A surface that mixes greasy side chains with charged ones sets a binder a double problem: covering the nonpolar patches without cutting charges off from water or a partner. This site on V-type ATP synthase subunit F from Desulfurococcus is such a surface, built from strand, helix and loop. The binder is a nanobody (VHH) with three binding loops, CDR1 to CDR3. Its structures and binding effects all come from model predictions, and experiments might tell a different story.

Target sequence: MRKGRVLVIGDEYLALIGAAGGAHSIVYHNCGETTGKLREVASDYAVLITYKDILSECREILSLIDEEKTLIVELEKPREVSEARVREYYTEIARRYLGMEIPV

Starting nanobody: QVQLVESGGGVVQPGRSLRLSCAASGFTFNDGQMGWYRQAPGKQRELVASINGFNNATNYADSVKGRFTISRDNSKNTMYLQMNSLKPEDTAVYYCATSDLLGPLSESDYHWGQGTQVTVSS

The two are predicted to dock like this:
Amino acid sequence: MRKGRVLVIGDEYLALIGAAGGAHSIVYHNCGETTGKLREVASDYAVLITYKDILSECREILSLIDEEKTLIVELEKPREVSEARVREYYTEIARRYLGMEIPV
Amino acid sequence: QVQLVESGGGVVQPGRSLRLSCAASGFTFNDGQMGWYRQAPGKQRELVASINGFNNATNYADSVKGRFTISRDNSKNTMYLQMNSLKPEDTAVYYCATSDLLGPLSESDYHWGQGTQVTVSS
């Protein structure tokens, strides 16, 4: 099991749930802003959780992360329009990757 | 080159008000976490108030809830702490703190100002 902090880079839902679950979080708006933030804090994370679409748009994130030290978890962004199904998706992510239960 | 400069501290009588300001340079307040901490002599630095830069959600220490209000003005790149109904227990050095990150942050995750003294006494 990896020891260390979790970093989440995602939309408002993923980032806020990550923060509530005890992770450090960045809300992604664009590649330049995000990589700028990462250069100030890029170190000592055991896990990076982000969307596949974000890494496709911003491959530079990978150059700022040591993949030998950091497990990269690439999620699919949910396509559901129902708030309840989106909440279920993020509850499962919090349970699986952050070790927490989110109240329903 | 991030610099945070607090101002607005001073000596006041109990029951009075003060407004602290934190002006940032080399850093633009954004959707990260920011807030005010305080440290009384011989005590640990404690969170007073925080604001989430993305959705403006606020959090307050129980000891200041209802008396203090955190706010920000992005056009002036400035964060504020309105302190009403001041008590002697509020005497401390008050620090501005900002981060690009959200979540539970340690002292090393913040940029810190140098602090401003607030003294509440007769």
């Amino acid at each position: 099991m990896r020891k260390g902090r979790v970093l989440v880079i995602g939309d408002e839902y993923l980032a806020l749930i990550g923060a509530a679950g005890g992770a450090h979080s960045i809300v992604y708006h664009n590649c330049g802003e995000t990589t700028g933030k990462l250069r100030e804090v890029a170190s000592d994370y055991a896990v990076l959780i982000t969307y596949k679409d974000i890494l496709s748009e911003c491959r530079e994130i990978l150059s700022l992360i040591d993949e030998e030290k950091t497990l990269i978890v690439e999620l699919e962004k949910p396509r559901e329009v129902s708030e309840a199904r989106v909440r279920e998706y993020y509850t499962e992510i919090a349970r699986r990757y952050l070790g927490m239960e989110i109240p329903v | 080159q991030v610099q945070l400069v607090e101002s607005g501290g001073g000596v006041v009588q109990p029951g009075r008000s003060l407004r602290l300001s934190c002006a940032a340079s080399g850093f633009t307040f954004n959707d990260g976490q920011m807030g005010w901490y305080r440290q009384a002599p011989g005590k640990q630095r404690e969170l007073v108030a925080s604001i989430n830069g993305f959705n403006n959600a606020t959090n307050y220490a129980d000891s200041v809830k209802g008396r203090f209000t955190i706010s920000r003005d992005n056009s002036k790149n400035t964060m504020y702490l309105q302190m009403n109904s001041l008590k002697p227990e509020d005497t401390a050095v008050y620090y501005c703190a900002t981060s690009d990150l959200l979540g539970p942050l340690s002292e090393s995750d913040y940029h810190w100002g140098q602090g401003t003294q607030v003294t509440v006494s007769s």

Residues are numbered sequentially along each chain, not by an antibody scheme. Each trial alters the best design so far, initially the starting nanobody, and is compared with it.

What does L102G do in CDR3, where the binder's Leu102 forms a backbone-to-backbone hydrogen bond with target Ser25? Predicted affinity falls sharply, and the variant cannot be placed reliably on the target. Glycine can make the same bond, so the likely cost is the loss of a nonpolar side chain that steadies the backbone against the target strand.

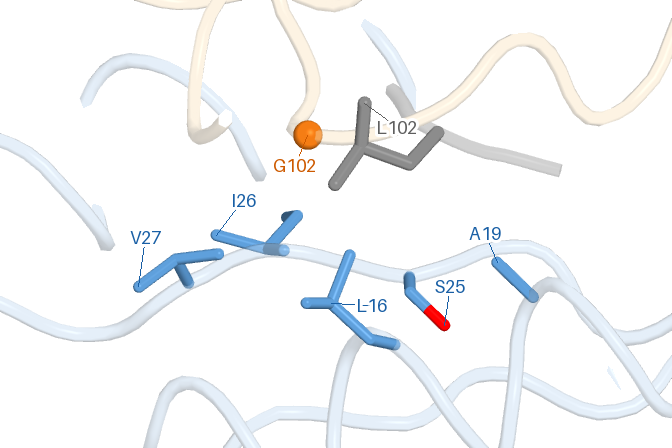
L102G overlaid on the earlier pose near target Ala19 and Ser25, with the old side chain gray, the new residue orange and target residues blue. Throughout, dashed lines are the polar contacts of just the one model drawn; the text counts only contacts that most of the models share.

Next door, the binder's Gly103 only grazes target Ala19 and Ala23, so how does G103M fare? The result is a large predicted loss, with no dependable binding arrangement. There may be no room for methionine, or the loop may need a bend that glycine makes easily.

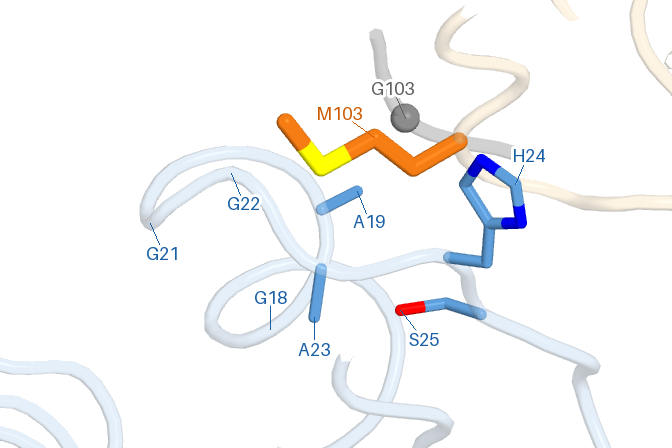
G103M overlaid on the earlier pose near target Ala19, Gly22 and Ala23.

What follows from L105N, at a CDR3 leucine that rests against target His24? The change is predicted to be strongly deleterious, and the nanobody's placement becomes uncertain. Asparagine is close to leucine in size but polar, and probably covers the histidine ring less well.

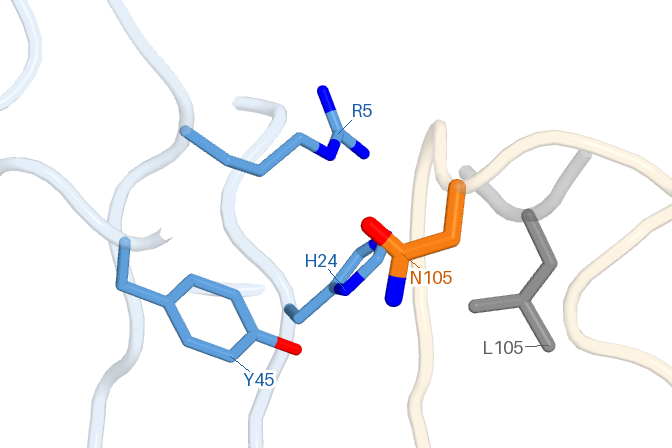
L105N overlaid on the earlier pose near target Arg5, His24 and Tyr45.

In CDR2, Phe54 lies against target Glu12, Leu16 and Val27; what is the effect of F54N? Predicted affinity drops steeply, and no convincing complex emerges. A small amide presumably cannot replace a broad ring spanning the nonpolar surface between the target's helix and strand.

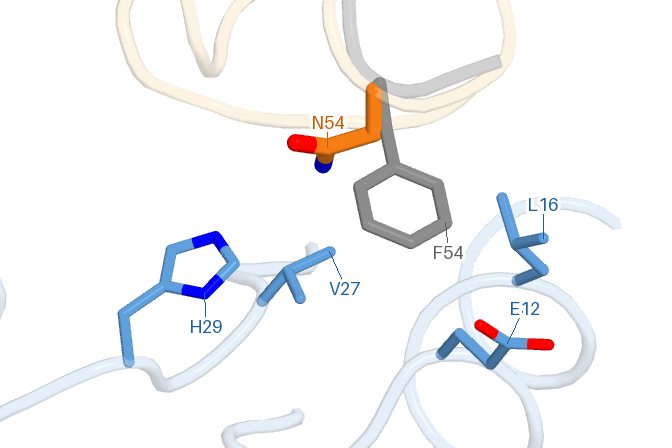
F54N overlaid on the earlier pose near target Glu12, Leu16 and Val27.

How does the design respond to D109N, which neutralizes a CDR3 aspartate that just brushes target His24? It suffers a large predicted loss and has no well-defined position on the target. So faint a contact does not explain this, though the charge might support the loop's shape or act at a distance.

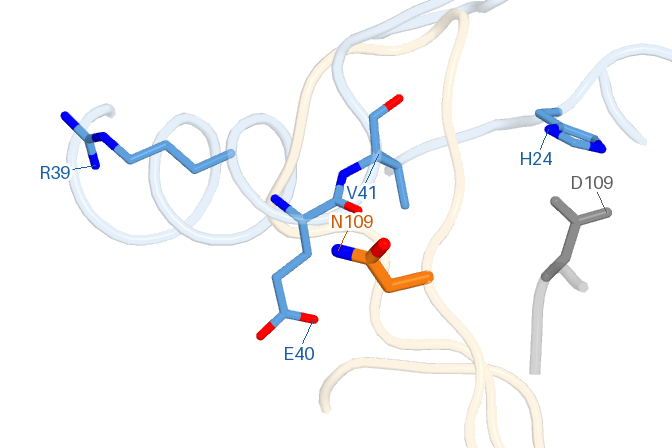
D109N overlaid on the earlier pose near target His24, Glu40 and Val41.

What about F54R, which puts a positive charge where the binder's ring meets target Glu12, Leu16 and Val27? This is predicted to be highly deleterious, leaving no trustworthy contacts to inspect. Arginine could in principle pair with the glutamate, but together with the asparagine result, this suggests that covering the leucine and valine matters more.

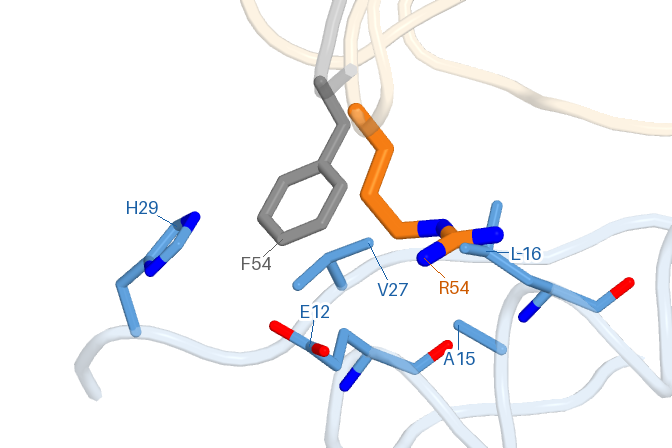
F54R overlaid on the earlier pose near target Glu12, Leu16 and Val27.

The binder's Leu101 nestles among target His24, Ile26 and Val41, so what comes of L101V? Predicted affinity falls a long way, and the binding geometry is unresolved. Valine is still hydrophobic, but it is shorter and may not reach across this patch.

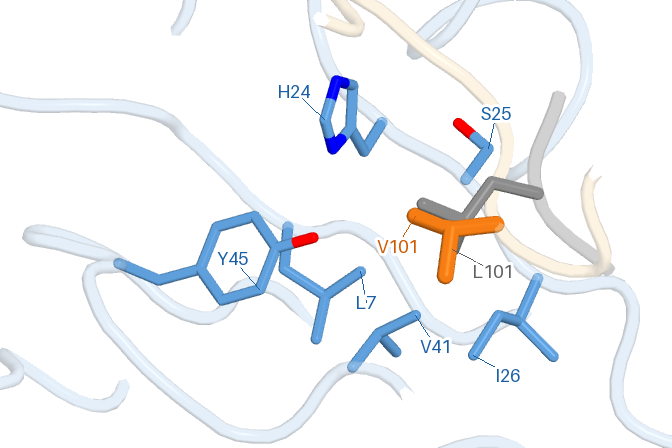
L101V overlaid on the earlier pose near target His24, Ile26 and Val41.

What does P104S do to CDR3, where Pro104 sits on target Gly22 and hydrogen-bonds through its backbone to target Arg5 and His24? It brings a large predicted loss, with no reliable fit. Proline's ring restricts the backbone and probably holds it ready for bonding, while serine leaves it freer.

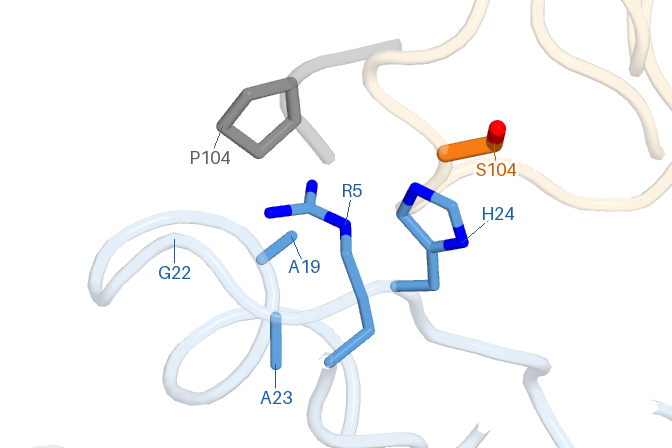
P104S overlaid on the earlier pose near target Arg5, Gly22 and His24.

How does N55G turn out, given that Asn55 in CDR2 makes only glancing contact with target Leu16? Predicted affinity is far lower, and the complex is poorly defined. The contact alone cannot account for that; perhaps glycine loosens the loop that presents the binder's Phe54.

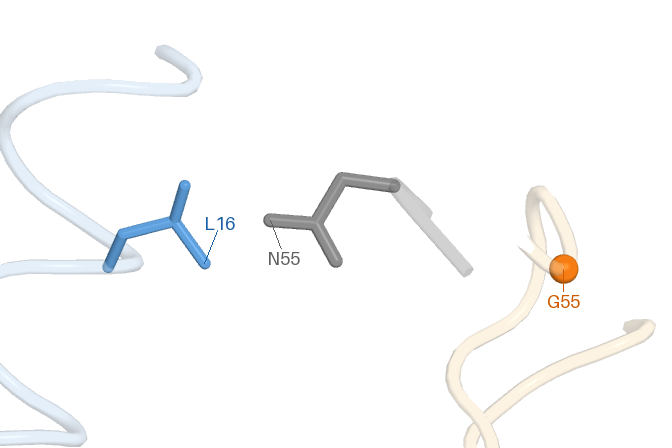
N55G overlaid on the earlier pose near target Leu16.

What happens with L102S, which places a small polar side chain where the binder's backbone pairs with target Ser25? The predicted loss is large, and no binding mode can be trusted. Serine fares much as glycine does, suggesting that this position needs nonpolar bulk as well as a backbone bond.

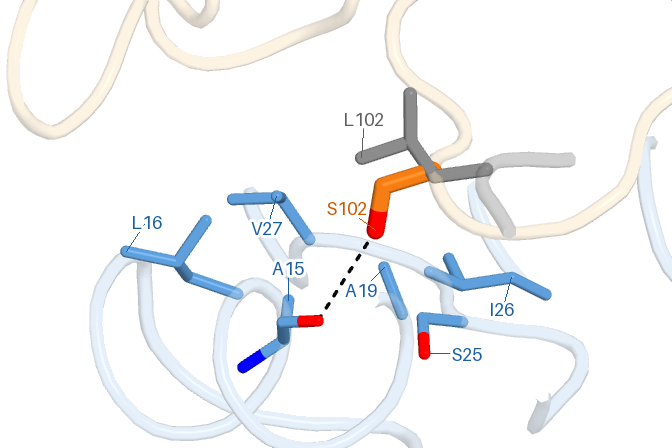
L102S shown with target Leu16, Ala19, Ser25 and Val27.

Valine is nonpolar and about the size of proline, so what does P104V do where the binder meets target Gly22 and bonds to Arg5 and His24? It is predicted to be severely deleterious, with the nanobody's position left in doubt. Size and greasiness seem insufficient, which again points to proline's hold on the backbone.

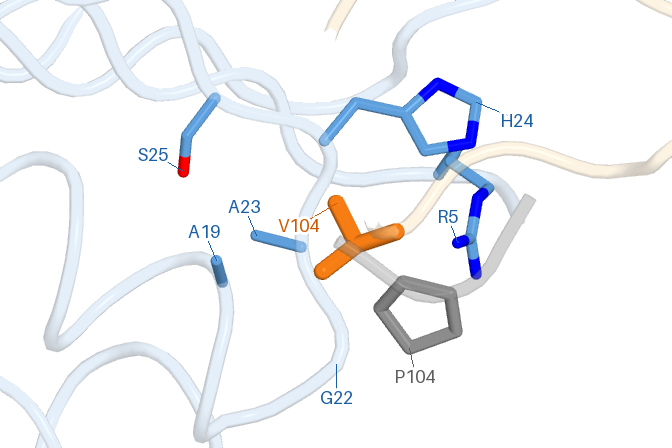
P104V overlaid on the earlier pose near target Arg5, Gly22 and His24.

In CDR1, Asp31 leans on target Val27 and His29, hydrogen-bonds to that histidine and lies near the like charge of target Glu33; what does D31S do? The change is predicted to be about neutral, so the starting nanobody remains the best design so far. Serine gives up those contacts and hydrogen-bonds to target Lys37. The new bond and the relief from repulsion may roughly repay what is lost.

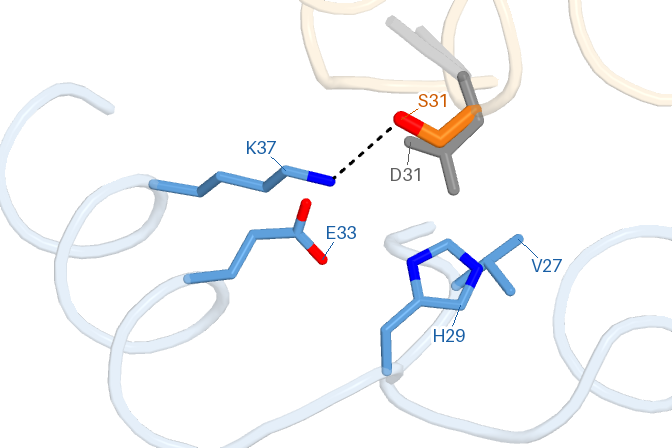
D31S shown with target Val27, His29, Glu33 and Lys37.

What is the effect of N52I, at a CDR2 asparagine that scarcely reaches target Leu16? Predicted affinity rises, and the change is carried forward in the best design so far. Ile52 makes no persistent contact with the target, so direct packing does not explain the gain. It may instead help shape the loop bearing the binder's Phe54.

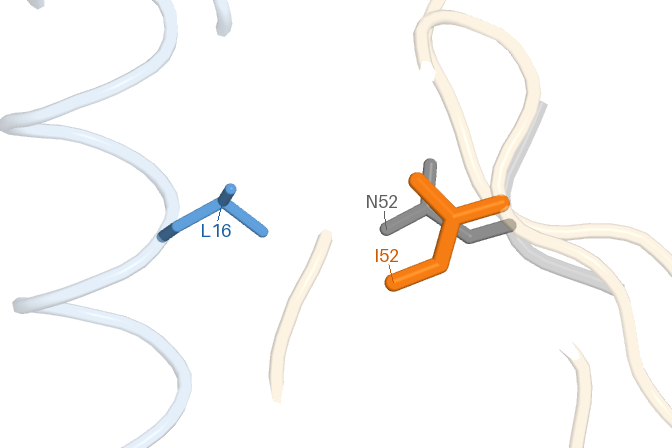
N52I shown with target Leu16.

How does D31Q fare, putting a longer, neutral side chain where the binder's aspartate touches target Val27 and bonds to His29, close to Glu33? It gives a predicted loss and is set aside. Gln31 lies against target His29, Glu33 and Lys37 and hydrogen-bonds to the glutamate and lysine, but loses the valine contact and the histidine bond. Serine gives those up too at no net cost, so the difference may be the price of pinning down a long, flexible side chain.

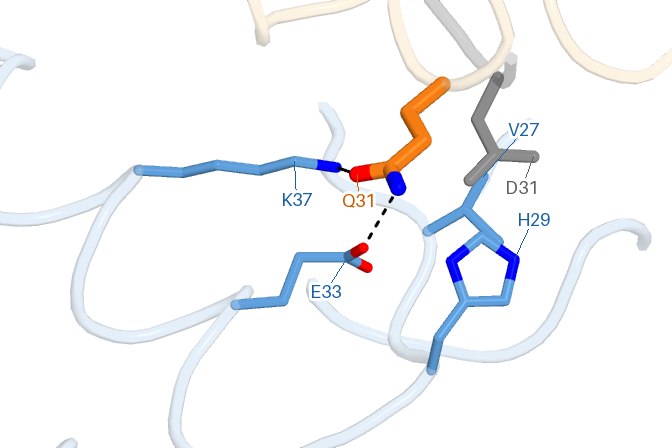
D31Q shown with target Val27, His29, Glu33 and Lys37.

What comes of L102I, which moves a branch on the binder leucine that touches target Ser25 and pairs with its backbone? There is a predicted gain, and the change joins N52I in the best design so far. Ile102 keeps the backbone bond and now packs against Ala19 in the target helix. Branching next to the backbone favors an extended strand shape, so isoleucine may steady the pairing while supplying the bulk that glycine and serine lack. Elsewhere, the binder's Asp31 is no longer close to target Glu33, which could also help.

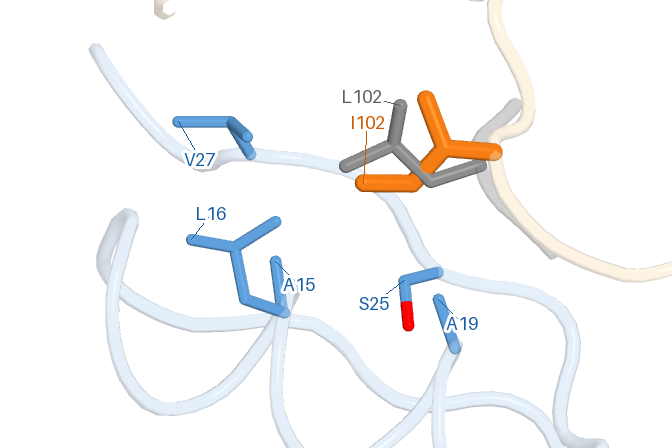
L102I shown with target Leu16, Ala19, Ser25 and Val27.

The binder's Asp100 lies against target Lys37, so what does reversing its charge with D100K do? Predicted affinity falls heavily, and the aspartate stays. Lys100 contacts target Lys37 and Glu40, while the binder's Asp31 loses its packing against target Val27 and His29. Repulsion between the lysines and the disturbance to CDR1 probably outweigh any attraction to the glutamate.

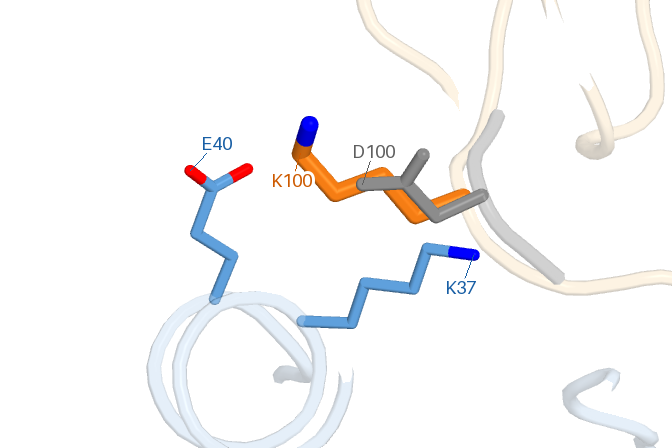
D100K shown with target Lys37 and Glu40.

What follows from P104H, where the binder's proline rests on target Gly22 and its backbone bonds to target His24? The change is predicted to be deleterious and is not kept. Histidine preserves the backbone bond but loses the glycine contact. As with serine and valine, the likely shortfall is the absence of proline's snug, backbone-restraining ring.

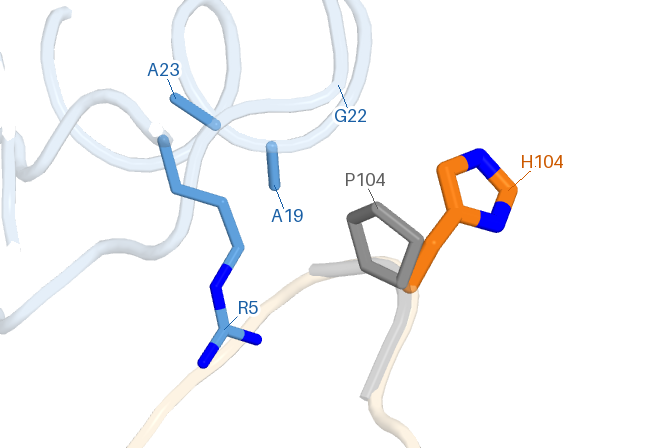
P104H shown with target Arg5, Ala19, Gly22 and Ala23.

How does D109Q play out, now that the binder's Asp109 skims target His24 and Ser43? Predicted affinity falls, so the aspartate is retained. Glutamine only brushes those residues and target Arg5, while the binder's Asp31 is again near the like charge of target Glu33. Both amides tried here bring predicted losses, suggesting a role for the negative charge that direct contacts do not reveal.

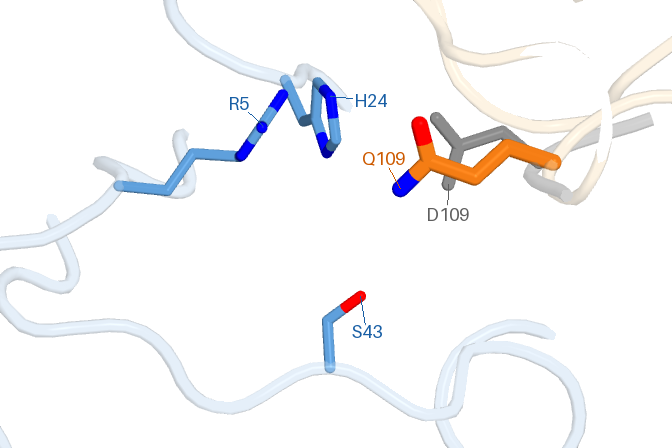
D109Q shown with target Arg5, His24 and Ser43.

What does an aromatic ring do in I102F, where the binder's isoleucine meets target Ala19 and pairs with the backbone of Ser25? The outcome is a predicted loss. Phe102 keeps the backbone bond and spreads over target Ala15, Leu16, Ala19, Ser25 and Val27, but the binder's Asp31 loses a salt bridge to target Lys37. The ring may be bulky enough to shift the nanobody, buying local contact at the expense of the wider fit.

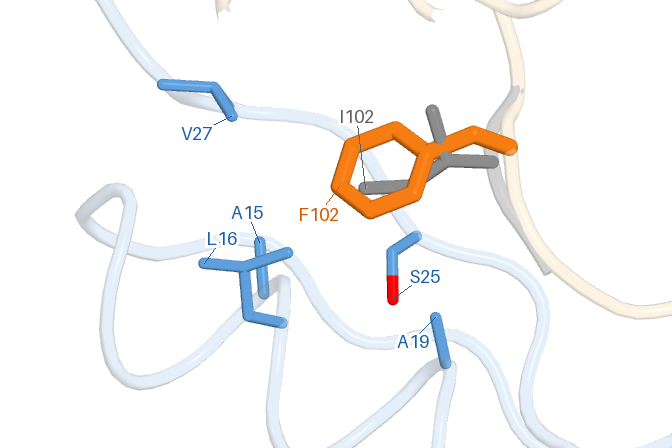
I102F shown with target Ala15, Leu16, Ala19, Ser25 and Val27.

The best design overall carries N52I and L102I. It shows a large predicted gain over the starting nanobody, and its interface is modelled with moderate confidence.

Final nanobody: QVQLVESGGGVVQPGRSLRLSCAASGFTFNDGQMGWYRQAPGKQRELVASIIGFNNATNYADSVKGRFTISRDNSKNTMYLQMNSLKPEDTAVYYCATSDLIGPLSESDYHWGQGTQVTVSS

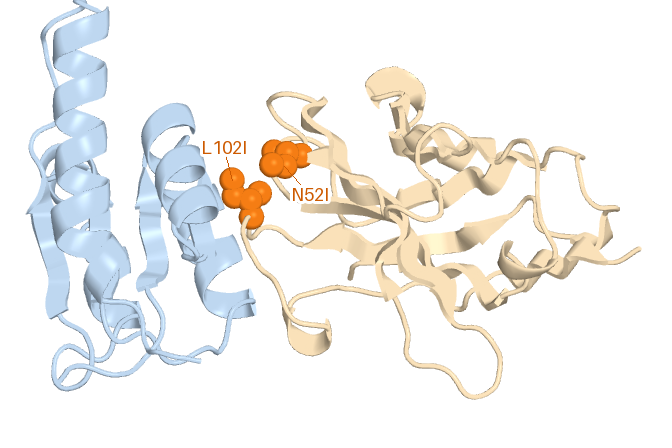
The whole final complex, with the target pale blue, the binder pale orange and the side chains changed by N52I and L102I as orange spheres.

For this target, the predictions favor a CDR3 that pairs with the strand at target Ser25 and surrounds that bond with well-fitted nonpolar side chains. On the binder, that means Leu101 reaching target His24, Ile26 and Val41, Ile102 against target Ala19, and Leu105 on target His24. Between them, glycine is preferred at 103 and proline at 104, probably for the loop shape they allow. In CDR2, they favor the ring of Phe54 over target Leu16 and Val27, with the binder's Ile52 and Asn55 in what seem to be supporting roles.

At the polar edge, the predictions favor the binder's Asp100 beside target Lys37, a short polar residue such as aspartate or serine at binder position 31, and a retained aspartate at binder position 109. They argue against shrinking the nonpolar contact residues or making them polar, placing a positive charge at binder position 54 or 100, and enlarging position 102 to phenylalanine. Extra contacts do not guarantee higher predicted affinity, and a residue that hardly meets the target is not necessarily free to change.